# A minibinder at the phenylalanine loop of ComJ

A phenylalanine, flanked by isoleucine and glycine, sat in a loop near the C-terminus of the target, competence protein J (ComJ) from Arcobacteraceae. The surrounding site mixed hydrophobic side chains with many acidic ones. A 71-residue helical minibinder was edited against it, each step starting from the running best. All structures and changes in binding described here were predicted, and none was measured.

Target sequence: MPQTIDFKISNHEIKIKSVLFSQENIDWDDEGLEQGVSFGKGYAIFDPIAEGEFFAKINISLKNSYEKDKNALRAIVIPFEVINPENIYLSSMETIQKVDIDLEKAEYSLYFEVCEPEDIDEVYYNITFVKEKAEARYLIDDIFGAKKDDKLF

Starting binder: MPRFPDLANLSEEEMEELVDMFLEALRSDSDPGNIRDFVEEVYDENGSDEPPSVREKKELQRRIRRALKRR

Structure prediction before any mutation:
């Protein structure tokens, strides 16, 4: 069952965590900022690319396989461990929204896309879970200098 | 005196000039061919006393992308 959230994005970040109330202050480091993602066991921080503080739709889904959005300006995949499937949260500063996708306690590939339609000055985001192993990498060449299949760390 | 005295606070006119420079580089088939490398060159050529932070470079990249989209 897909989920669409109208989400307030602030401070150049979209965080996803599989653990509520982690006392670890997960934040950007320089390497993460340069590559557009910081990730580890049960968490990720994504760069939304778009400037400022704004609302955007985030589409969250569980699929058997990944299919790239035609509007993707950036597309990446990372490994993401679902530690507590009942407590997955999307956040940006003060905004917190529960992820209501029916996931299992397992390792997933998490596909993140920044999407900009050609005709409209808007941005939206896709987060796709696929139950598979993934090596963290860029999925496309993009205008910001990412090269397809380059590794993320 | 640097061409852009405050890259973090570009005026609308300065921003337009910067985007024109990027588009000219692309049209001329010159390096750099992407926004990240272009911003690196802009800071290098501007010669500021302190190197820019990663956040500052990323912010300028975002502004350039937005300005390109609006053209």
């Amino acid at each position: 069952m897909p989920q669409t959230i109208d989400f307030k994005i602030s401070n150049h970040e979209i965080k996803i965590k599989s653990v509520l109330f982690s006392q670890e202050n997960i934040d950007w480091d320089d390497e993460g900022l340069e590559q557009g993602v910081s990730f580890g066991k049960g968490y990720a921080i994504f760069d939304p690319i778009a400037e400022g503080e704004f609302f955007a739709k985030i589409n969250i889904s569980l699929k058997n396989s990944y299919e790239k959005d035609k509007n993707a300006l950036r597309a990446i995949v990372i490994p993401f461990e679902v530690i507590n499937p009942e407590n997955i949260y999307l956040s940006s500063m003060e905004t917190i929204q529960k992820v209501d996708i029916d996931l299992e306690k397992a390792e997933y590939s998490l596909y993140f896309e920044v999407c900009e339609p050609e005709d409209i000055d808007e941005v939206y985001y896709n987060i796709t879970f696929v139950k598979e192993k993934a090596e963290a990498r860029y999925l496309i060449d993009d205008i910001f200098g990412a090269k397809k299949d380059d590794k993320l760390f | 005196m640097p061409r852009f005295p405050d890259l973090a606070n570009l005026s609308e006119e300065e921003m337009e000039e910067l985007v024109d420079m990027f588009l000219e580089a692309l049209r001329s088939d010159s390096d750099p061919g992407n926004i990240r490398d272009f911003v690196e060159e802009v800071y290098d050529e501007n010669g500021s006393d302190e190197p820019p932070s990663v956040r500052e470079k990323k912010e300028l990249q975002r502004r350039i992308r937005r300005a390109l989209k609006r053209r």

## The face of helix 3

The first step was p.Arg55Leu in binder helix 3, where the arginine only grazed target Asn11, His12 and Trp28. The variant was predicted to bind far worse. It could not be placed reliably on the target, a loss those faint contacts did not explain.

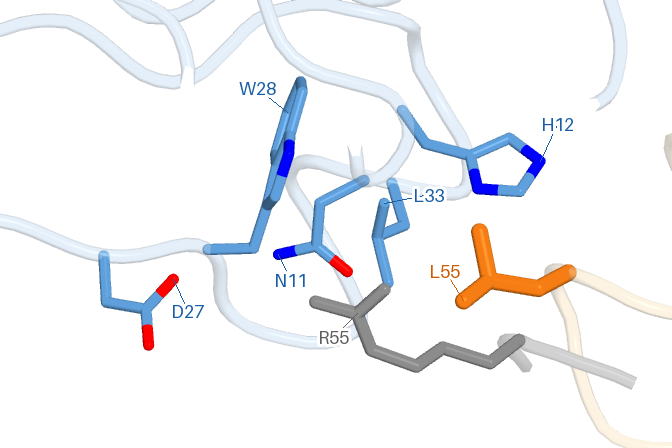
Binder p.Arg55Leu near target Asn11, His12 and Trp28, with the old side chain gray, the new one orange and target residues blue. These views use one predicted model apiece and draw its polar contacts as dashes; the discussion ignores those that don't recur across predictions.

Further along the helix, p.Gln61Val replaced a glutamine resting on target Phe144. This ranked worse. Valine touched both Ile143 and Phe144, but the binder shifted, and its Ile35 lost a backbone hydrogen bond to target Ile143. That loss may have outweighed the added hydrophobic contact.

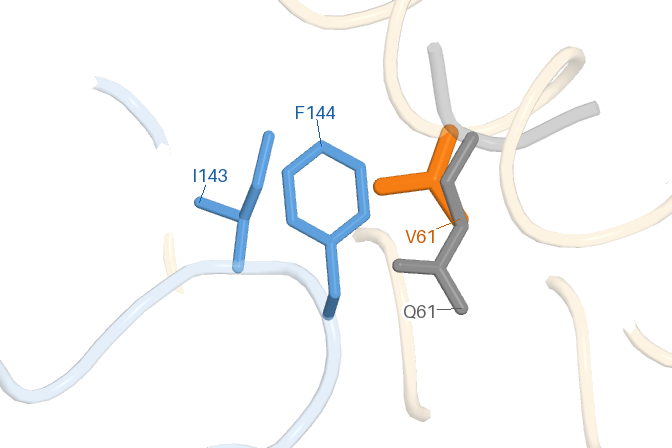
Binder p.Gln61Val beside target Ile143 and Phe144, with the old binder laid onto the new pose.

Binder Arg65 packed against target Leu73 and Phe144 and formed a salt bridge with Glu116. The substitution p.Arg65Tyr was predicted to improve binding and entered the running best. Tyrosine lay against target Ile49, Glu116, Ile143 and Phe144 and hydrogen-bonded to Glu116, while binder Phe22 gained contact with Ile143. A ring tipped with a hydroxyl probably suited this hydrophobic patch with an acidic edge.

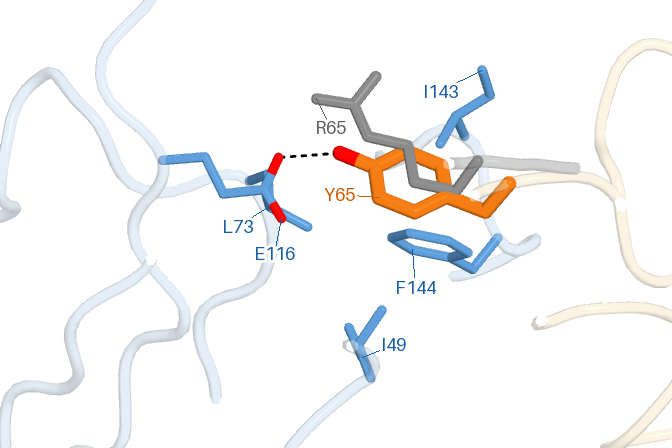
Binder p.Arg65Tyr among target Ile49, Leu73, Glu116, Ile143 and Phe144.

## Around the Phe144 loop and the Asp47–Glu51 stretch

Next, p.Asn34Val changed a binder loop residue that lay on target Phe144 and Gly145. The design ranked far worse, with no dependable binding arrangement. Asparagine often shapes the turn into a helix, here helix 2, and a branched valine may have served poorly in that role.

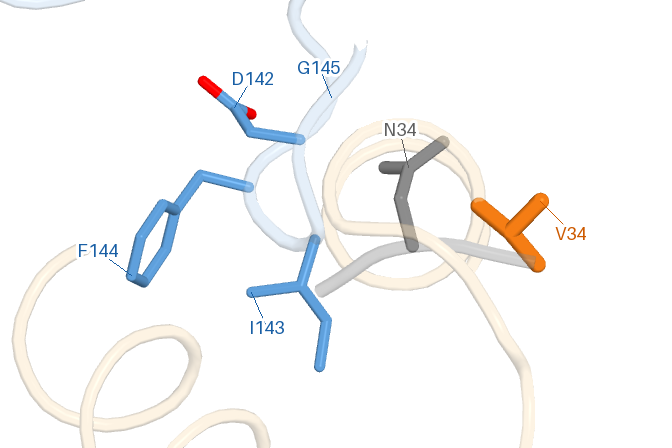
Binder p.Asn34Val near target Ile143, Phe144 and Gly145, with the variant laid onto the earlier design's pose.

The substitution p.Arg62His removed a binder arginine that touched target His12 and Glu51 and paired with Asp47. Predicted binding was about the same, and the arginine stayed. Histidine packed on Ile49 and Glu51 and hydrogen-bonded to Glu51, perhaps making up for the salt bridge.

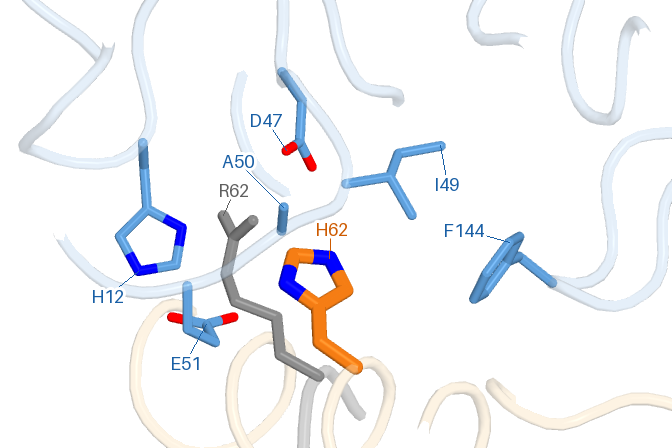
Binder p.Arg62His near target His12, Asp47, Ile49 and Glu51.

In binder helix 1, p.Phe22Val shortened a side chain that contacted target Ile143. This proved far inferior by the score, and no convincing complex emerged. The large ring may have supported the binder's own fold as well as covering Ile143.

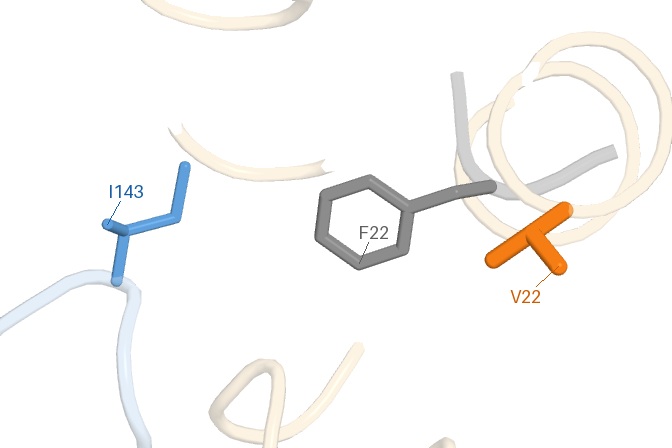
Binder p.Phe22Val beside target Ile143, with the variant laid onto the earlier design's pose.

One step combined p.Asn34Asp, at the contact with target Phe144 and Gly145, and p.Lys69Pro, at a salt bridge with target Glu116. The pair was predicted to impair binding severely, and the binder's placement became uncertain. Aspartate brought negative charge toward an acidic surface, while proline removed a positive charge and could have broken the end of helix 3. Either might have been responsible.

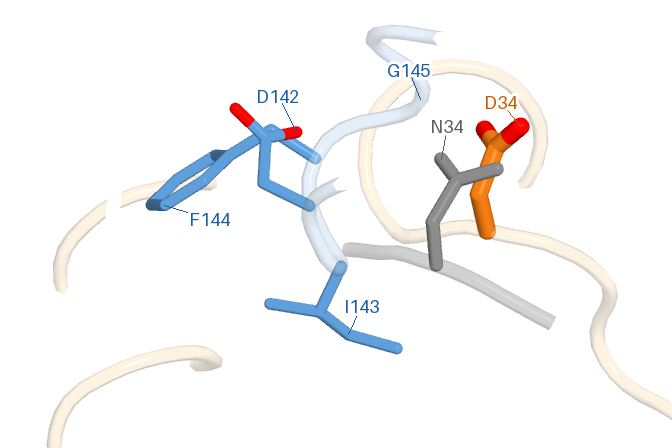
Binder p.Asn34Asp near target Asp142, Ile143, Phe144 and Gly145.

Another pair, p.Arg55Glu and p.Arg62Leu, replaced one arginine now lying on target Leu33 and another engaging His12, Asp47 and Glu51. It ranked about level and was not kept. Binder Glu55 still touched Leu33, though close to the like charge of Asp30, and Leu62 covered target Ile49, Ala50 and Glu51. Position 55 apparently did not require a positive charge, at least in this combination.

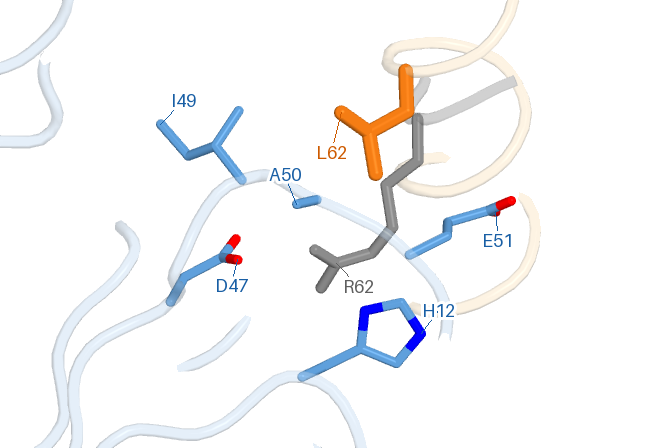
Binder p.Arg62Leu near target Asp47, Ile49, Ala50 and Glu51.

## The Glu116 edge

The substitution p.Tyr65Met removed the binder ring that spanned target Ile49, Ile143 and Phe144 and hydrogen-bonded to Glu116. The variant was predicted to bind much worse. Methionine merely brushed Phe144, suggesting that a flexible hydrophobic chain could not fill the same space.

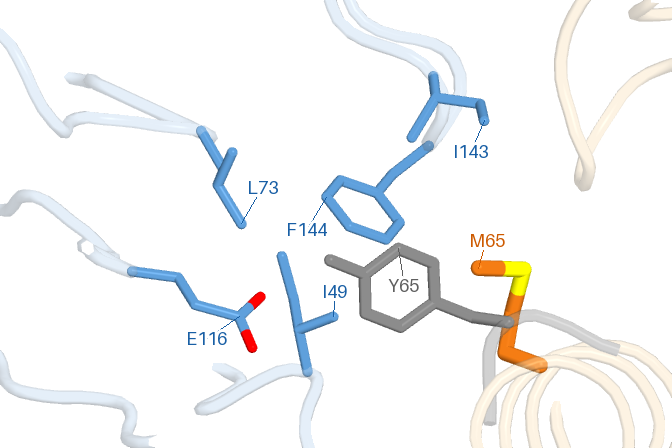
Binder p.Tyr65Met among target Ile49, Glu116, Ile143 and Phe144.

With p.Tyr65Gln, the same ring and its bond to target Glu116 gave way to an amide. The result ranked far worse. Glutamine reached Ile143 and Phe144 but neither Ile49 nor Glu116, and binder Phe22, Asn34 and Ile35 each lost contact with part of the target loop. Tyrosine's rigid bulk and reach seemed to matter more than polarity or hydrophobicity alone.

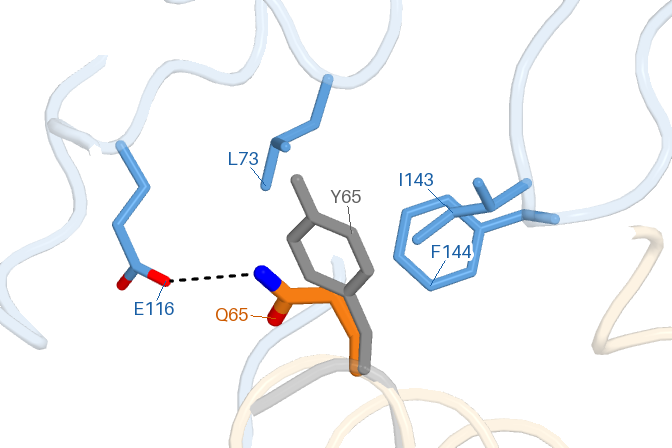
Binder p.Tyr65Gln near target Glu116, Ile143 and Phe144, with the old binder laid onto the new pose.

A turn further on, p.Lys69Leu replaced the binder lysine paired with target Glu116. This was predicted to impair binding. Leucine scarcely reached the glutamate, and the missing charge attraction was the likely cost.

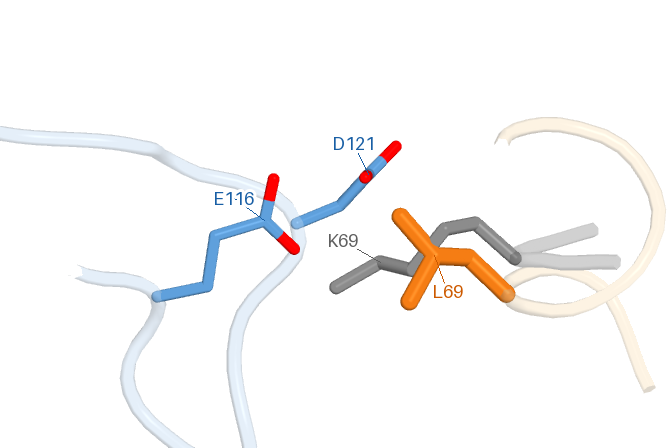
Binder p.Lys69Leu near target Glu116 and Asp121.

## Across the site, from Leu33 to Phe144

The step p.Arg62Asn again removed the binder arginine at target His12, Asp47 and Glu51. The ranking hardly moved, so the running best stood. Asparagine hydrogen-bonded to Asp47 and touched Ile49, further evidence that this position could do without a salt bridge.

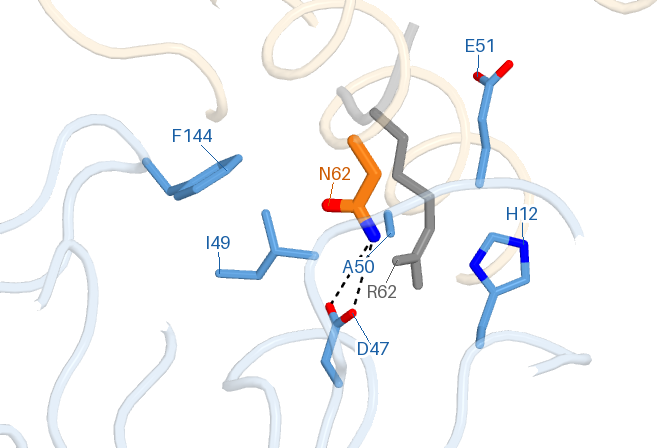
Binder p.Arg62Asn near target His12, Asp47, Ile49 and Glu51.

Binder Lys58 packed on target Leu33, hydrogen-bonded to its backbone and paired with Asp47, but also lay near the positive Arg74. Its substitution, p.Lys58Met, left predicted binding essentially unchanged and was dropped. Methionine retained only the Leu33 packing, so relief from repulsion may have offset the lost polar bonds.

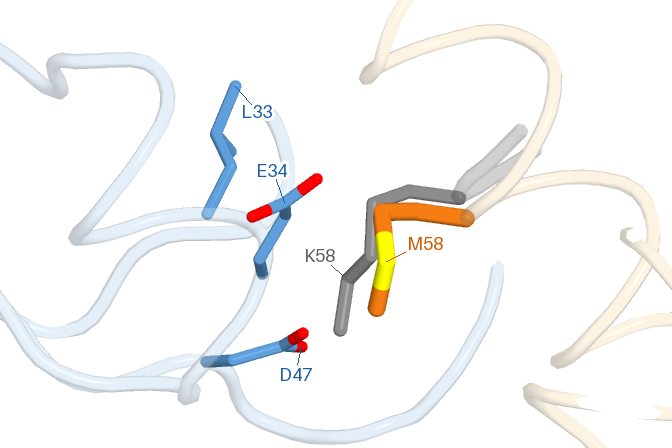
Binder p.Lys58Met near target Leu33, Glu34 and Asp47.

In binder helix 2, p.Ile35Leu altered a residue that packed on target Ile143 and Phe144 and made a backbone-to-backbone hydrogen bond with Ile143. The variant was superior by the score and became the running best. Leucine kept all those contacts, and binder Arg63 gained a backbone hydrogen bond to target Glu51. The contacts explained little, though leucine's greater preference for helices may have helped.

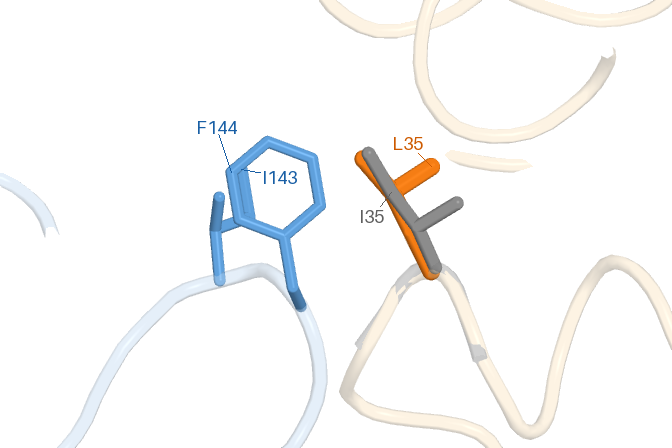
Binder p.Ile35Leu against target Ile143 and Phe144.

Then came p.Lys58Ile with p.Arg62Gly. Both old residues paired with target Asp47; the lysine also held Leu33, and the arginine now touched His12, Ile49 and Glu51 and bonded to the Ile49 backbone. The design ranked about the same and was set aside. Isoleucine kept the Leu33 packing, while glycine made no lasting contact. New hydrogen bonds from binder Arg55 to target Asn11 and from binder Arg36 to the Phe144 backbone may have compensated.

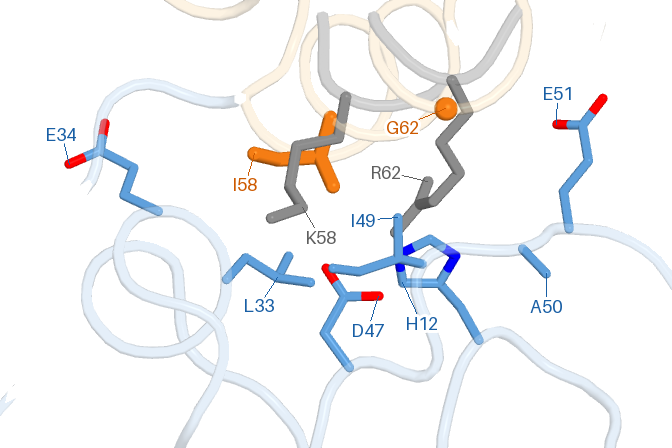
Binder p.Lys58Ile and p.Arg62Gly near target Leu33, Asp47, Ile49 and Glu51.

The substitutions p.Arg62Tyr and p.Lys69Arg replaced that same arginine and the lysine paired with target Glu116. Together they were predicted to bind better, and both were carried forward. Binder Tyr62 lay across target Ile49, Ala50 and Glu51. Binder Arg69 kept the salt bridge, packed on Glu116 and hydrogen-bonded to the backbones of target Pro117 and Ile120. Broader ring packing or arginine's extra hydrogen-bond donors could have helped, but neither substitution was tested alone.

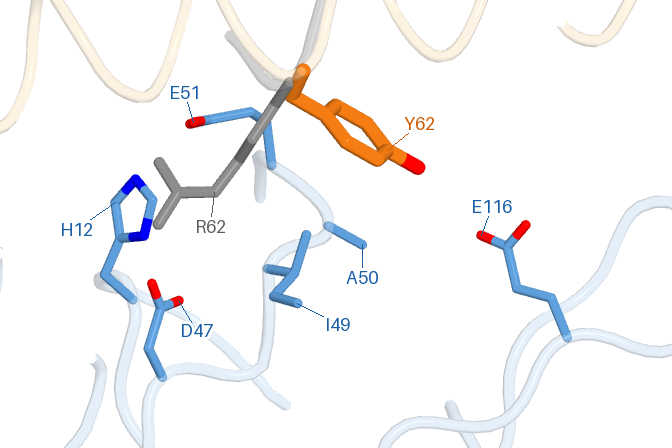
Binder p.Arg62Tyr near target Asp47, Ile49, Ala50 and Glu51.

With p.Gln61Asp, an acid replaced a binder glutamine that by now only skimmed target Phe144. It ranked far worse. Aspartate made similarly faint contact, and binder Tyr65 lost its packing on target Glu116. These changes hardly explained so large a drop, although aspartate, like the valine tried earlier, favors helices less than glutamine does.

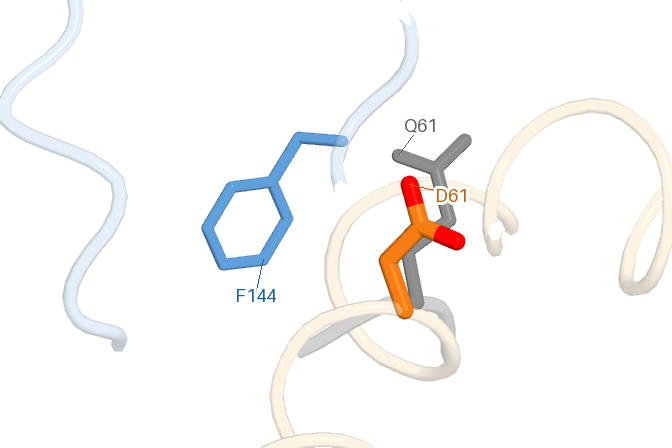
Binder p.Gln61Asp beside target Phe144.

## The whole interface

The overall best design carried p.Ile35Leu, p.Arg62Tyr, p.Arg65Tyr and p.Lys69Arg. It was predicted to bind far better than the starting binder, and its interface was modelled with confidence.

Final binder: MPRFPDLANLSEEEMEELVDMFLEALRSDSDPGNLRDFVEEVYDENGSDEPPSVREKKELQYRIYRALRRR

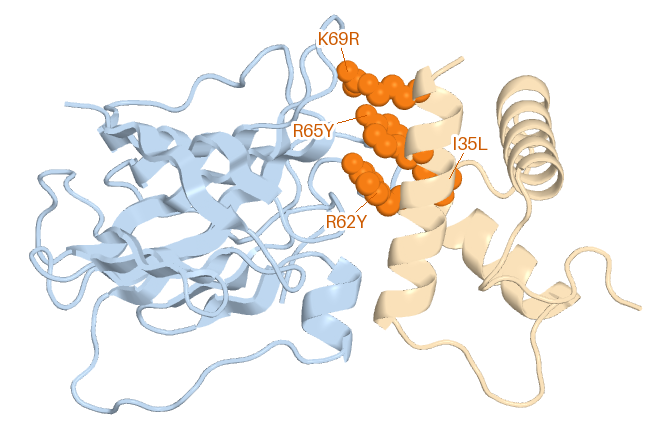
The final complex, with the target pale blue, the binder pale orange and the side chains that differ from the start as orange spheres.

The predictions favored hydrophobic cover for target Ile143 and Phe144, supplied by binder Phe22, Leu35 and Tyr65, along with the backbone hydrogen bond from Leu35. Position 65 preferred tyrosine, whose ring met this patch while its hydroxyl could reach target Glu116. That acidic edge also favored a long, positive side chain at binder position 69. Positions 58 and 62, facing target Leu33 and the Asp47–Glu51 stretch, tolerated varied chemistry, and Tyr62 gave a gain only as tested alongside Arg69.

The predictions argued against shrinking binder Phe22, replacing Tyr65 with a flexible chain, or removing the charge at position 69. They also favored keeping Asn34 and Gln61 and avoiding leucine at position 55, even though those residues made only modest contact with the target.